# Nanobody mutations against the lysine N-acyltransferase MbtK

The target is the bacterial lysine N-acyltransferase MbtK.

Target sequence: MGRTVVFRDLQRDDFPLLARWLAEPQVARWWNHAYDEESLEKDFGAAVDGTDPTRLLLAHVDSLEGMPFGLLQHYRFDSYPEYGVELGPLLSVPAGALSIDYLIGESSCRGMGLGAEMIRAGVSDGWAGHPGSDDVIVPVAAGNHASRRALLRAGFREIAWGPLEPDNPIDPPEHVVHGIRRPGLSSRTPTSAASGSRPR

Starting nanobody, numbered sequentially along the chain: EVQLVESGGGLVQAGGSLRLSCAASGFTFSDYRMGWYRQAPGKQRVVVASISRAGRAAYANSVKGRFTISRDNAKNTVYLQMNSLKPEDTAVYYCARLPRRPGQGPNSWGQGTQVTVSS

Structure prediction before any mutation:
Amino acid sequence: MGRTVVFRDLQRDDFPLLARWLAEPQVARWWNHAYDEESLEKDFGAAVDGTDPTRLLLAHVDSLEGMPFGLLQHYRFDSYPEYGVELGPLLSVPAGALSIDYLIGESSCRGMGLGAEMIRAGVSDGWAGHPGSDDVIVPVAAGNHASRRALLRAGFREIAWGPLEPDNPIDPPEHVVHGIRRPGLSSRTPTSAASGSRPR
Amino acid sequence: EVQLVESGGGLVQAGGSLRLSCAASGFTFSDYRMGWYRQAPGKQRVVVASISRAGRAAYANSVKGRFTISRDNAKNTVYLQMNSLKPEDTAVYYCARLPRRPGQGPNSWGQGTQVTVSS
């Protein structure tokens, strides 16, 4: 009796739902993203059209029937080289590495283990779409303990830490970088550049 | 509407310096990360430097130690100080507005300013 997460691509007809989710205090706390129509079009429209390579996915439980419960995006670091430059002081990002961002939009779905299931499904989707990628790397604000726990439950390890620009400016800059490697490869952890104490 | 206007490009001898400016309007400048990119003839546009809302700079390896990105939020302006210029720095330089989050590319661009470094 397990739950499975299945995805479909975000479409513009979903923007009202995404706006509602981004306005939720628990989502806004960490995503801190404008949710008016113009902002959503500016920031997500190109990916919906396929002219930006990021994949935007709506997560459903067990089937595509009914309401989605969350959003996951995945992308290659190589598609946005400024992120590799910004992350470089913390670790050497492996060639072809992916990252993900995610939120649980429906409040009734939080605290139920769906975060870890969505992350696992998102990693699998990313690797299916990128056969040459062996790594997924996810920086998370050190104080976002729910996200850090979900990543650990999904099989990620904490592999580096240090300052990055937080999504919400009220947060300290400390982040914990999480990594996971495609199964069946020789174990390899990206090299950490940080030497300080790991954040609590 | 979002507008980004670069200035300060020109012809300079190898070893010289230039300072590029990018005047921003039509948005809350202090809310956005900003970047400098360049495109050499026949090449793809590549990142040179980025700067966070709080002023934290990051640099491509090819320019680290020679270029300095900075911002002045009171003047809605981002700068690129370019020292010890080399012929391979010859390119059109673009200012870009970056989204707050990773996983989205630049969402506004300037028209570019030519930098030519003679040997």

All structures and outcomes here are computed, and none is measured in the laboratory.

## Glutamine 104 to glycine

Mutating glutamine 104 to glycine in CDR3 leaves predicted affinity about the same. Packing against target Asp43 and Phe44 disappears, while the backbone hydrogen bond to target Tyr83 survives, suggesting that the glutamine side chain adds little.

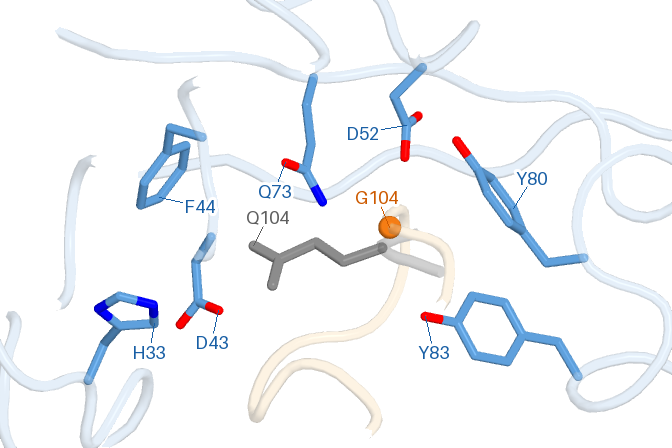
Glutamine 104 to glycine, with the old side chain gray, the new residue orange, and target residues including Asp43 and Phe44 blue. The close-ups each come from a single predicted structure, whose polar contacts are dashed; the description keeps to bonds found in a majority of the models.

## Tyrosine 59 to lysine and arginine 101 to glycine

This CDR2 and CDR3 pair has little effect on predicted affinity. Either residue at 59 only grazes target Val85. Gly101 keeps a backbone hydrogen bond to target Tyr83 but loses arginine's packing and its salt bridges to target Asp101 and Asp167. The contacts do not explain why this is tolerated.

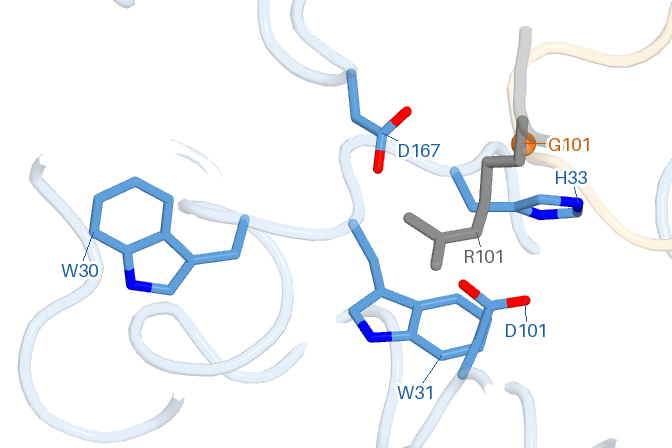
Arginine 101 to glycine, with target Trp31, Asp101 and Asp167.

## Glycine 103 to alanine

With alanine at this CDR3 position, predicted affinity holds steady. The backbone still bonds to target Thr54 and switches its other partner from Tyr83 to Tyr80, so a methyl group appears to fit.

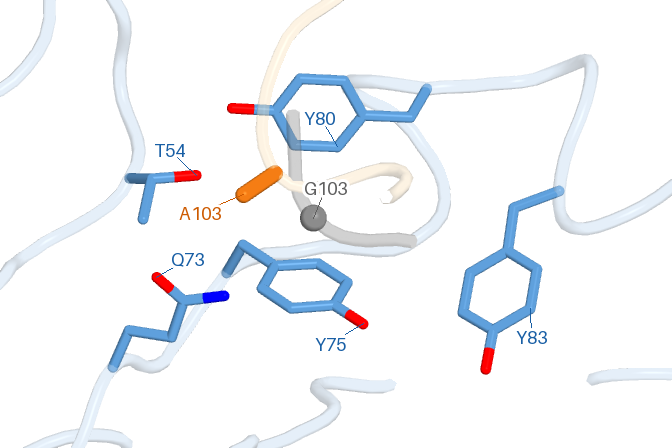
Glycine 103 to alanine, with target Thr54, Tyr80 and Tyr83.

## Arginine 101 to valine

Changing arginine 101 to valine gives a comparable predicted binder. Valine rests against target Trp31 and His33 and forms no salt bridges. As with glycine, the positive charge seems dispensable.

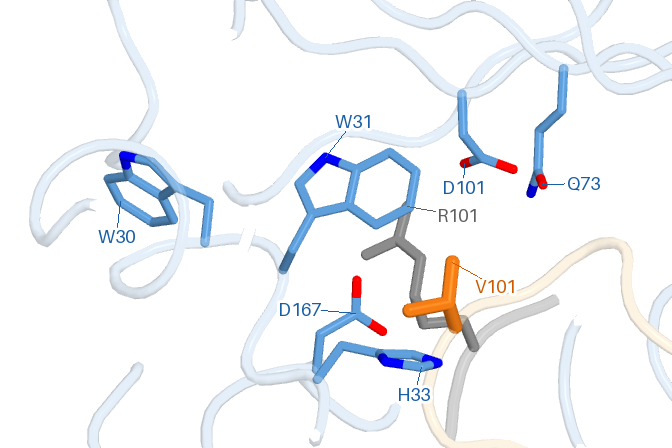
Arginine 101 to valine, with target Trp31, His33 and Asp167.

## Glutamine 104 to tyrosine

Predicted affinity hardly moves with tyrosine at 104, and the starting design remains the running best. Tyrosine retains packing with target Phe44 and hydrogen-bonds to target Gln73, but loses the Asp43 and Tyr83 contacts, perhaps an even exchange.

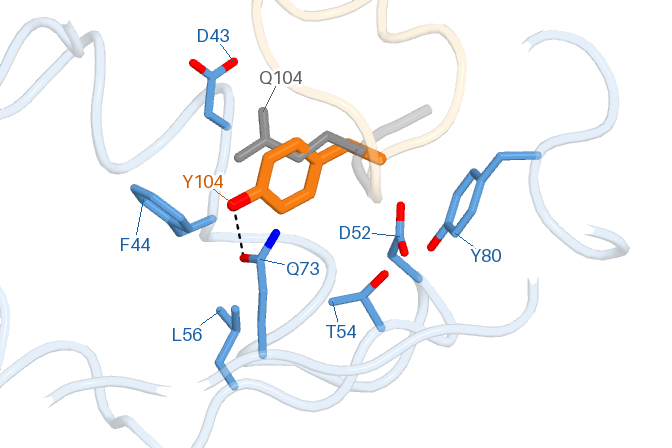
Glutamine 104 to tyrosine, with target Asp43, Phe44 and Gln73.

## Arginine 53 to tyrosine and glycine 103 to valine

This variant is a poorer predicted binder, and its placement on the target is too uncertain to assign contacts. In CDR2, tyrosine cannot reproduce the salt bridge from Arg53 to target Glu165, while branched valine may crowd CDR3 near target Thr54. Either mutation could be responsible.

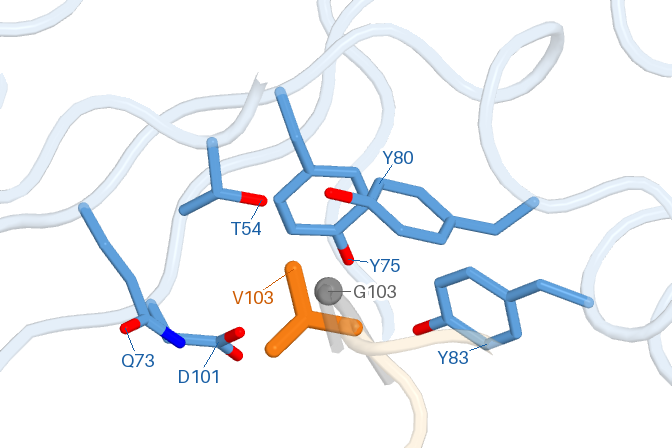
Glycine 103 to valine, with target Thr54, Tyr80 and Tyr83.

## Serine 52 to alanine

Predicted affinity rises sharply on changing serine 52 to alanine in CDR2, and this variant becomes the running best. Alanine gives up a hydrogen bond to target Glu165 but stays packed against it. Binder Arg33, Val47 and Ser50 gain packing with target Glu165, Val85 and Glu86, respectively. Removing the hydroxyl may let the surfaces settle closer together, outweighing the lost bond.

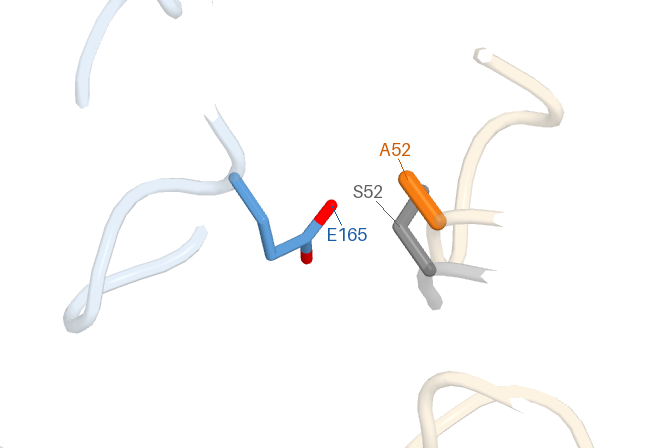
Serine 52 to alanine, with target Glu165.

## Proline 102 to valine

With valine at this CDR3 position, predicted affinity falls. Contact with target Tyr83 persists, but the backbone hydrogen bond to target Gln73 is lost, as is some packing by binder Arg33, Val47 and Arg56. Proline's ring restricts the backbone and may hold the loop in a shape that supports the wider interface.

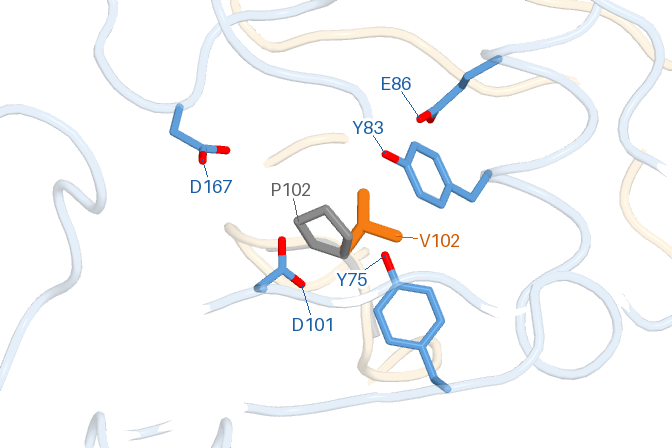
Proline 102 to valine, with target Tyr75 and Tyr83.

## Arginine 33 to lysine and proline 106 to glycine

Together these mutations make a better predicted binder, and both join Ala52 in the running best. In CDR1, Lys33 preserves the salt bridge to target Glu86 and packs there instead of against Glu165. In CDR3, Pro106 only brushes target Glu82, and Gly106 has no consistent partner.

Binder Ser50 loses its contacts with target Glu86, but CDR3 gains others, including a backbone hydrogen bond from Gly105 to target Asp43. Glycine's flexibility may let the loop adjust, although neither mutation is tested alone.

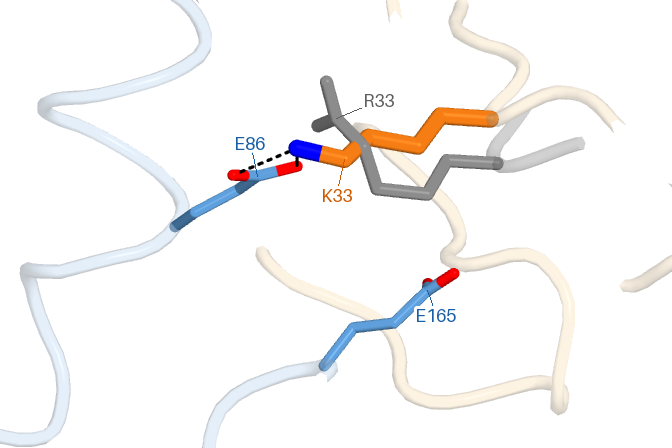
Arginine 33 to lysine, with target Glu86 and Glu165.

## Glutamine 104 to tryptophan

On mutating glutamine 104 to tryptophan, predicted affinity rises, and the mutation is carried forward. Glutamine in this background hydrogen-bonds to target His33 and lies against Asp43 and Phe44. Tryptophan packs against all three and reaches target Trp31, while binder Arg100 gains a salt bridge to target Asp167.

The broad indole ring probably covers this largely aromatic patch more fully. That would fit the lack of gain from glycine and tyrosine, although those were tried in the starting design.

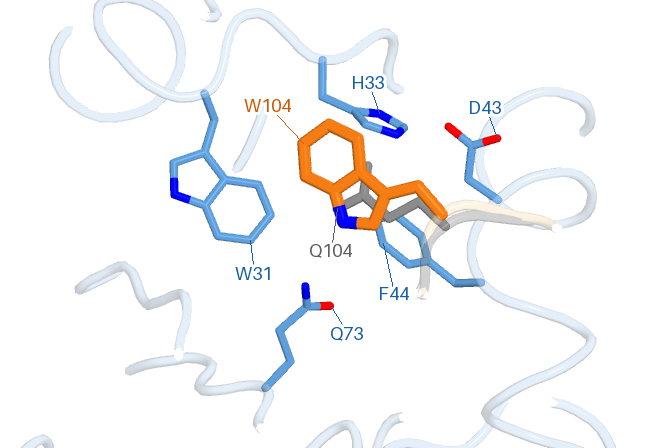
Glutamine 104 to tryptophan, with target Trp31, His33, Asp43 and Phe44.

## Glycine 103 to threonine

Threonine at 103 gives a poorer predicted binder than the running best. Where glycine makes only light contact, threonine presses against target Thr54, Tyr75 and Tyr80 and hydrogen-bonds to Gln73. However, binder Pro102 and Ala54 lose their backbone bonds to target Gln73 and Glu165, respectively. The branched side chain may gain its contacts by displacing other parts of the binder.

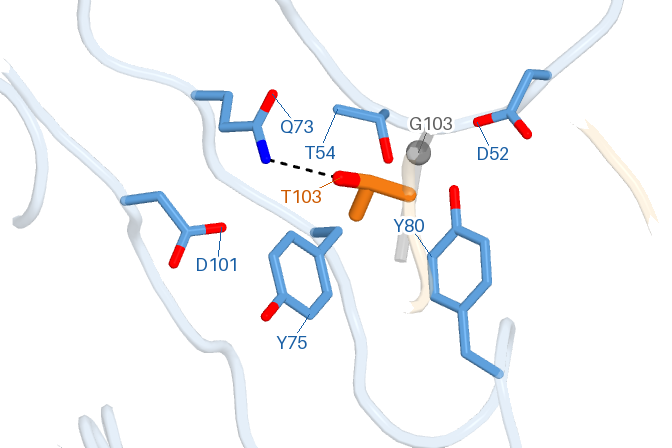
Glycine 103 to threonine, with target Thr54, Gln73, Tyr75 and Tyr80.

## Serine 50 to arginine and glycine 103 to arginine

Predicted affinity falls steeply with these two arginines, and no reliable bound arrangement emerges. In the running best, Ser50 of CDR2 skims target Glu82, and Gly103 sits near target Thr54 and Tyr80. Long, charged side chains may lack room at one or both sites, despite nearby acidic residues.

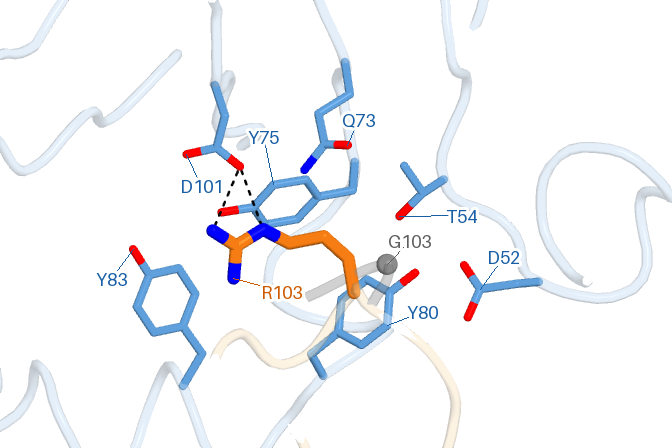
Glycine 103 to arginine, with target Asp52, Thr54 and Tyr80.

## Arginine 56 to tryptophan and glycine 105 to lysine

The result of this pair is a far poorer predicted binder. In CDR2, Trp56 extends the packing from target Pro163 to Glu165 and Pro173. In CDR3, Lys105 keeps the backbone bond to target Asp43 but lies against target Lys42, and binder Arg100 loses packing with target Asp167. Repulsion between the lysines or lost glycine flexibility could explain the drop, though tryptophan may contribute.

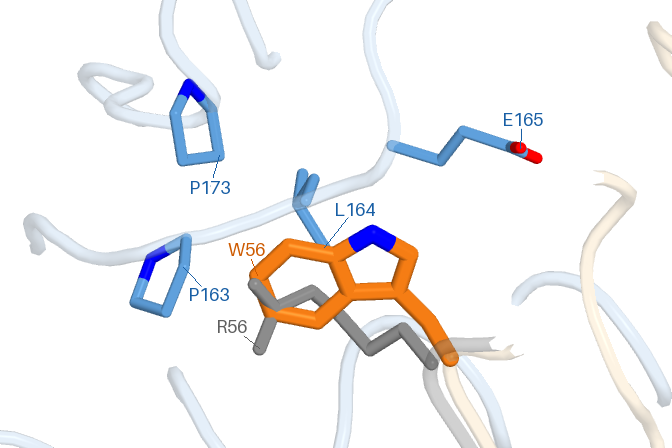
Arginine 56 to tryptophan, with target Pro163, Glu165 and Pro173.

## Tyrosine 59 to proline

Changing tyrosine 59 to proline leaves predicted affinity essentially level. Both residues make only glancing contact with target Val85, consistent with a peripheral position.

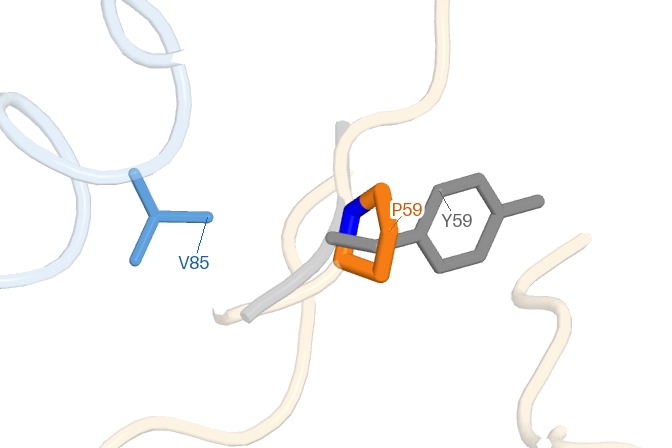
Tyrosine 59 to proline, with target Val85.

## Arginine 56 to tyrosine

Tyrosine at 56 yields a similar predicted binder, so the running best keeps arginine. Packing shifts from target Pro163 to Glu165 and Pro173. An aromatic ring appears acceptable here, which hints that Lys105 is the costlier partner of Trp56, without proving it.

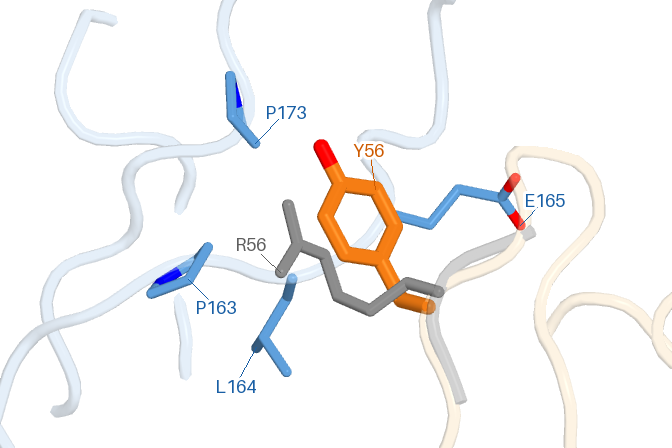
Arginine 56 to tyrosine, with target Pro163, Glu165 and Pro173.

## Arginine 100 to asparagine and glycine 105 to tyrosine

With both CDR3 mutations, predicted affinity falls sharply. Arg100 hydrogen-bonds to the target backbone at Trp31, Asn32 and Asp167 and forms a salt bridge with Asp167, which the shorter, neutral asparagine scarcely reaches. Tyr105 trades the backbone bond to target Asp43 for packing against target Ala46 and Asp52. Lost polar contacts probably matter, but the two mutations' effects cannot be separated.

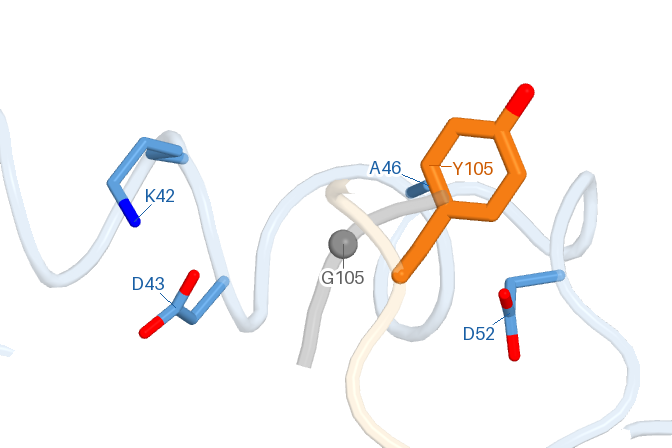
Glycine 105 to tyrosine, with target Asp43, Ala46 and Asp52.

## The final design

The overall best is a far better predicted binder than the start. It combines arginine 33 to lysine, serine 52 to alanine, glutamine 104 to tryptophan and proline 106 to glycine.

Final sequence: EVQLVESGGGLVQAGGSLRLSCAASGFTFSDYKMGWYRQAPGKQRVVVASIARAGRAAYANSVKGRFTISRDNAKNTVYLQMNSLKPEDTAVYYCARLPRRPGWGGNSWGQGTQVTVSS

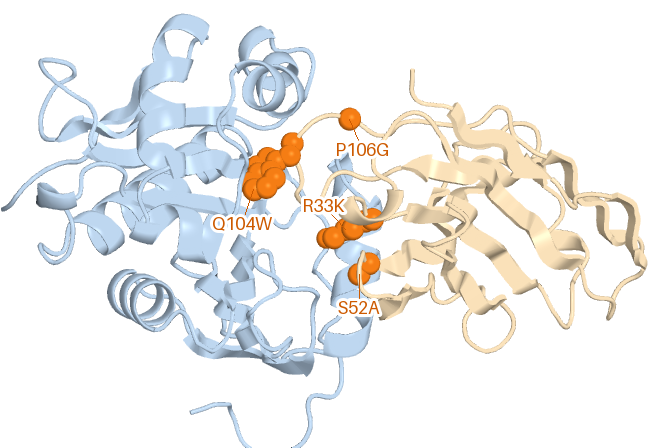
The final complex, with the target pale blue, the binder pale orange and the side chains that differ from the start as orange spheres.

## What the predictions favor

The clearest preferences, each isolated by a single mutation, are a small nonpolar alanine at binder position 52 against target Glu165, tryptophan at 104 across target Trp31, His33 and Phe44, and proline over valine at 102. Lys33 and Gly106 are favored as a pair.

Positive side chains complement the target's acidic residues in the modelled interface: binder Lys33 pairs with target Glu86, Arg53 with Glu165, and Arg100 with Asp167. Binder Tyr37, Val47, Ala58 and Leu98 contact the target helix around Glu82, but their preferences are untested. Positions 56, 59 and 101 each tolerate some substitution without gain.

The predictions favor keeping 103 as small as glycine or alanine and retaining glycine at 105. Larger residues there are best avoided, even when they add contacts. Every variant carrying one is a poorer predicted binder, although only threonine at 103 shows this on its own.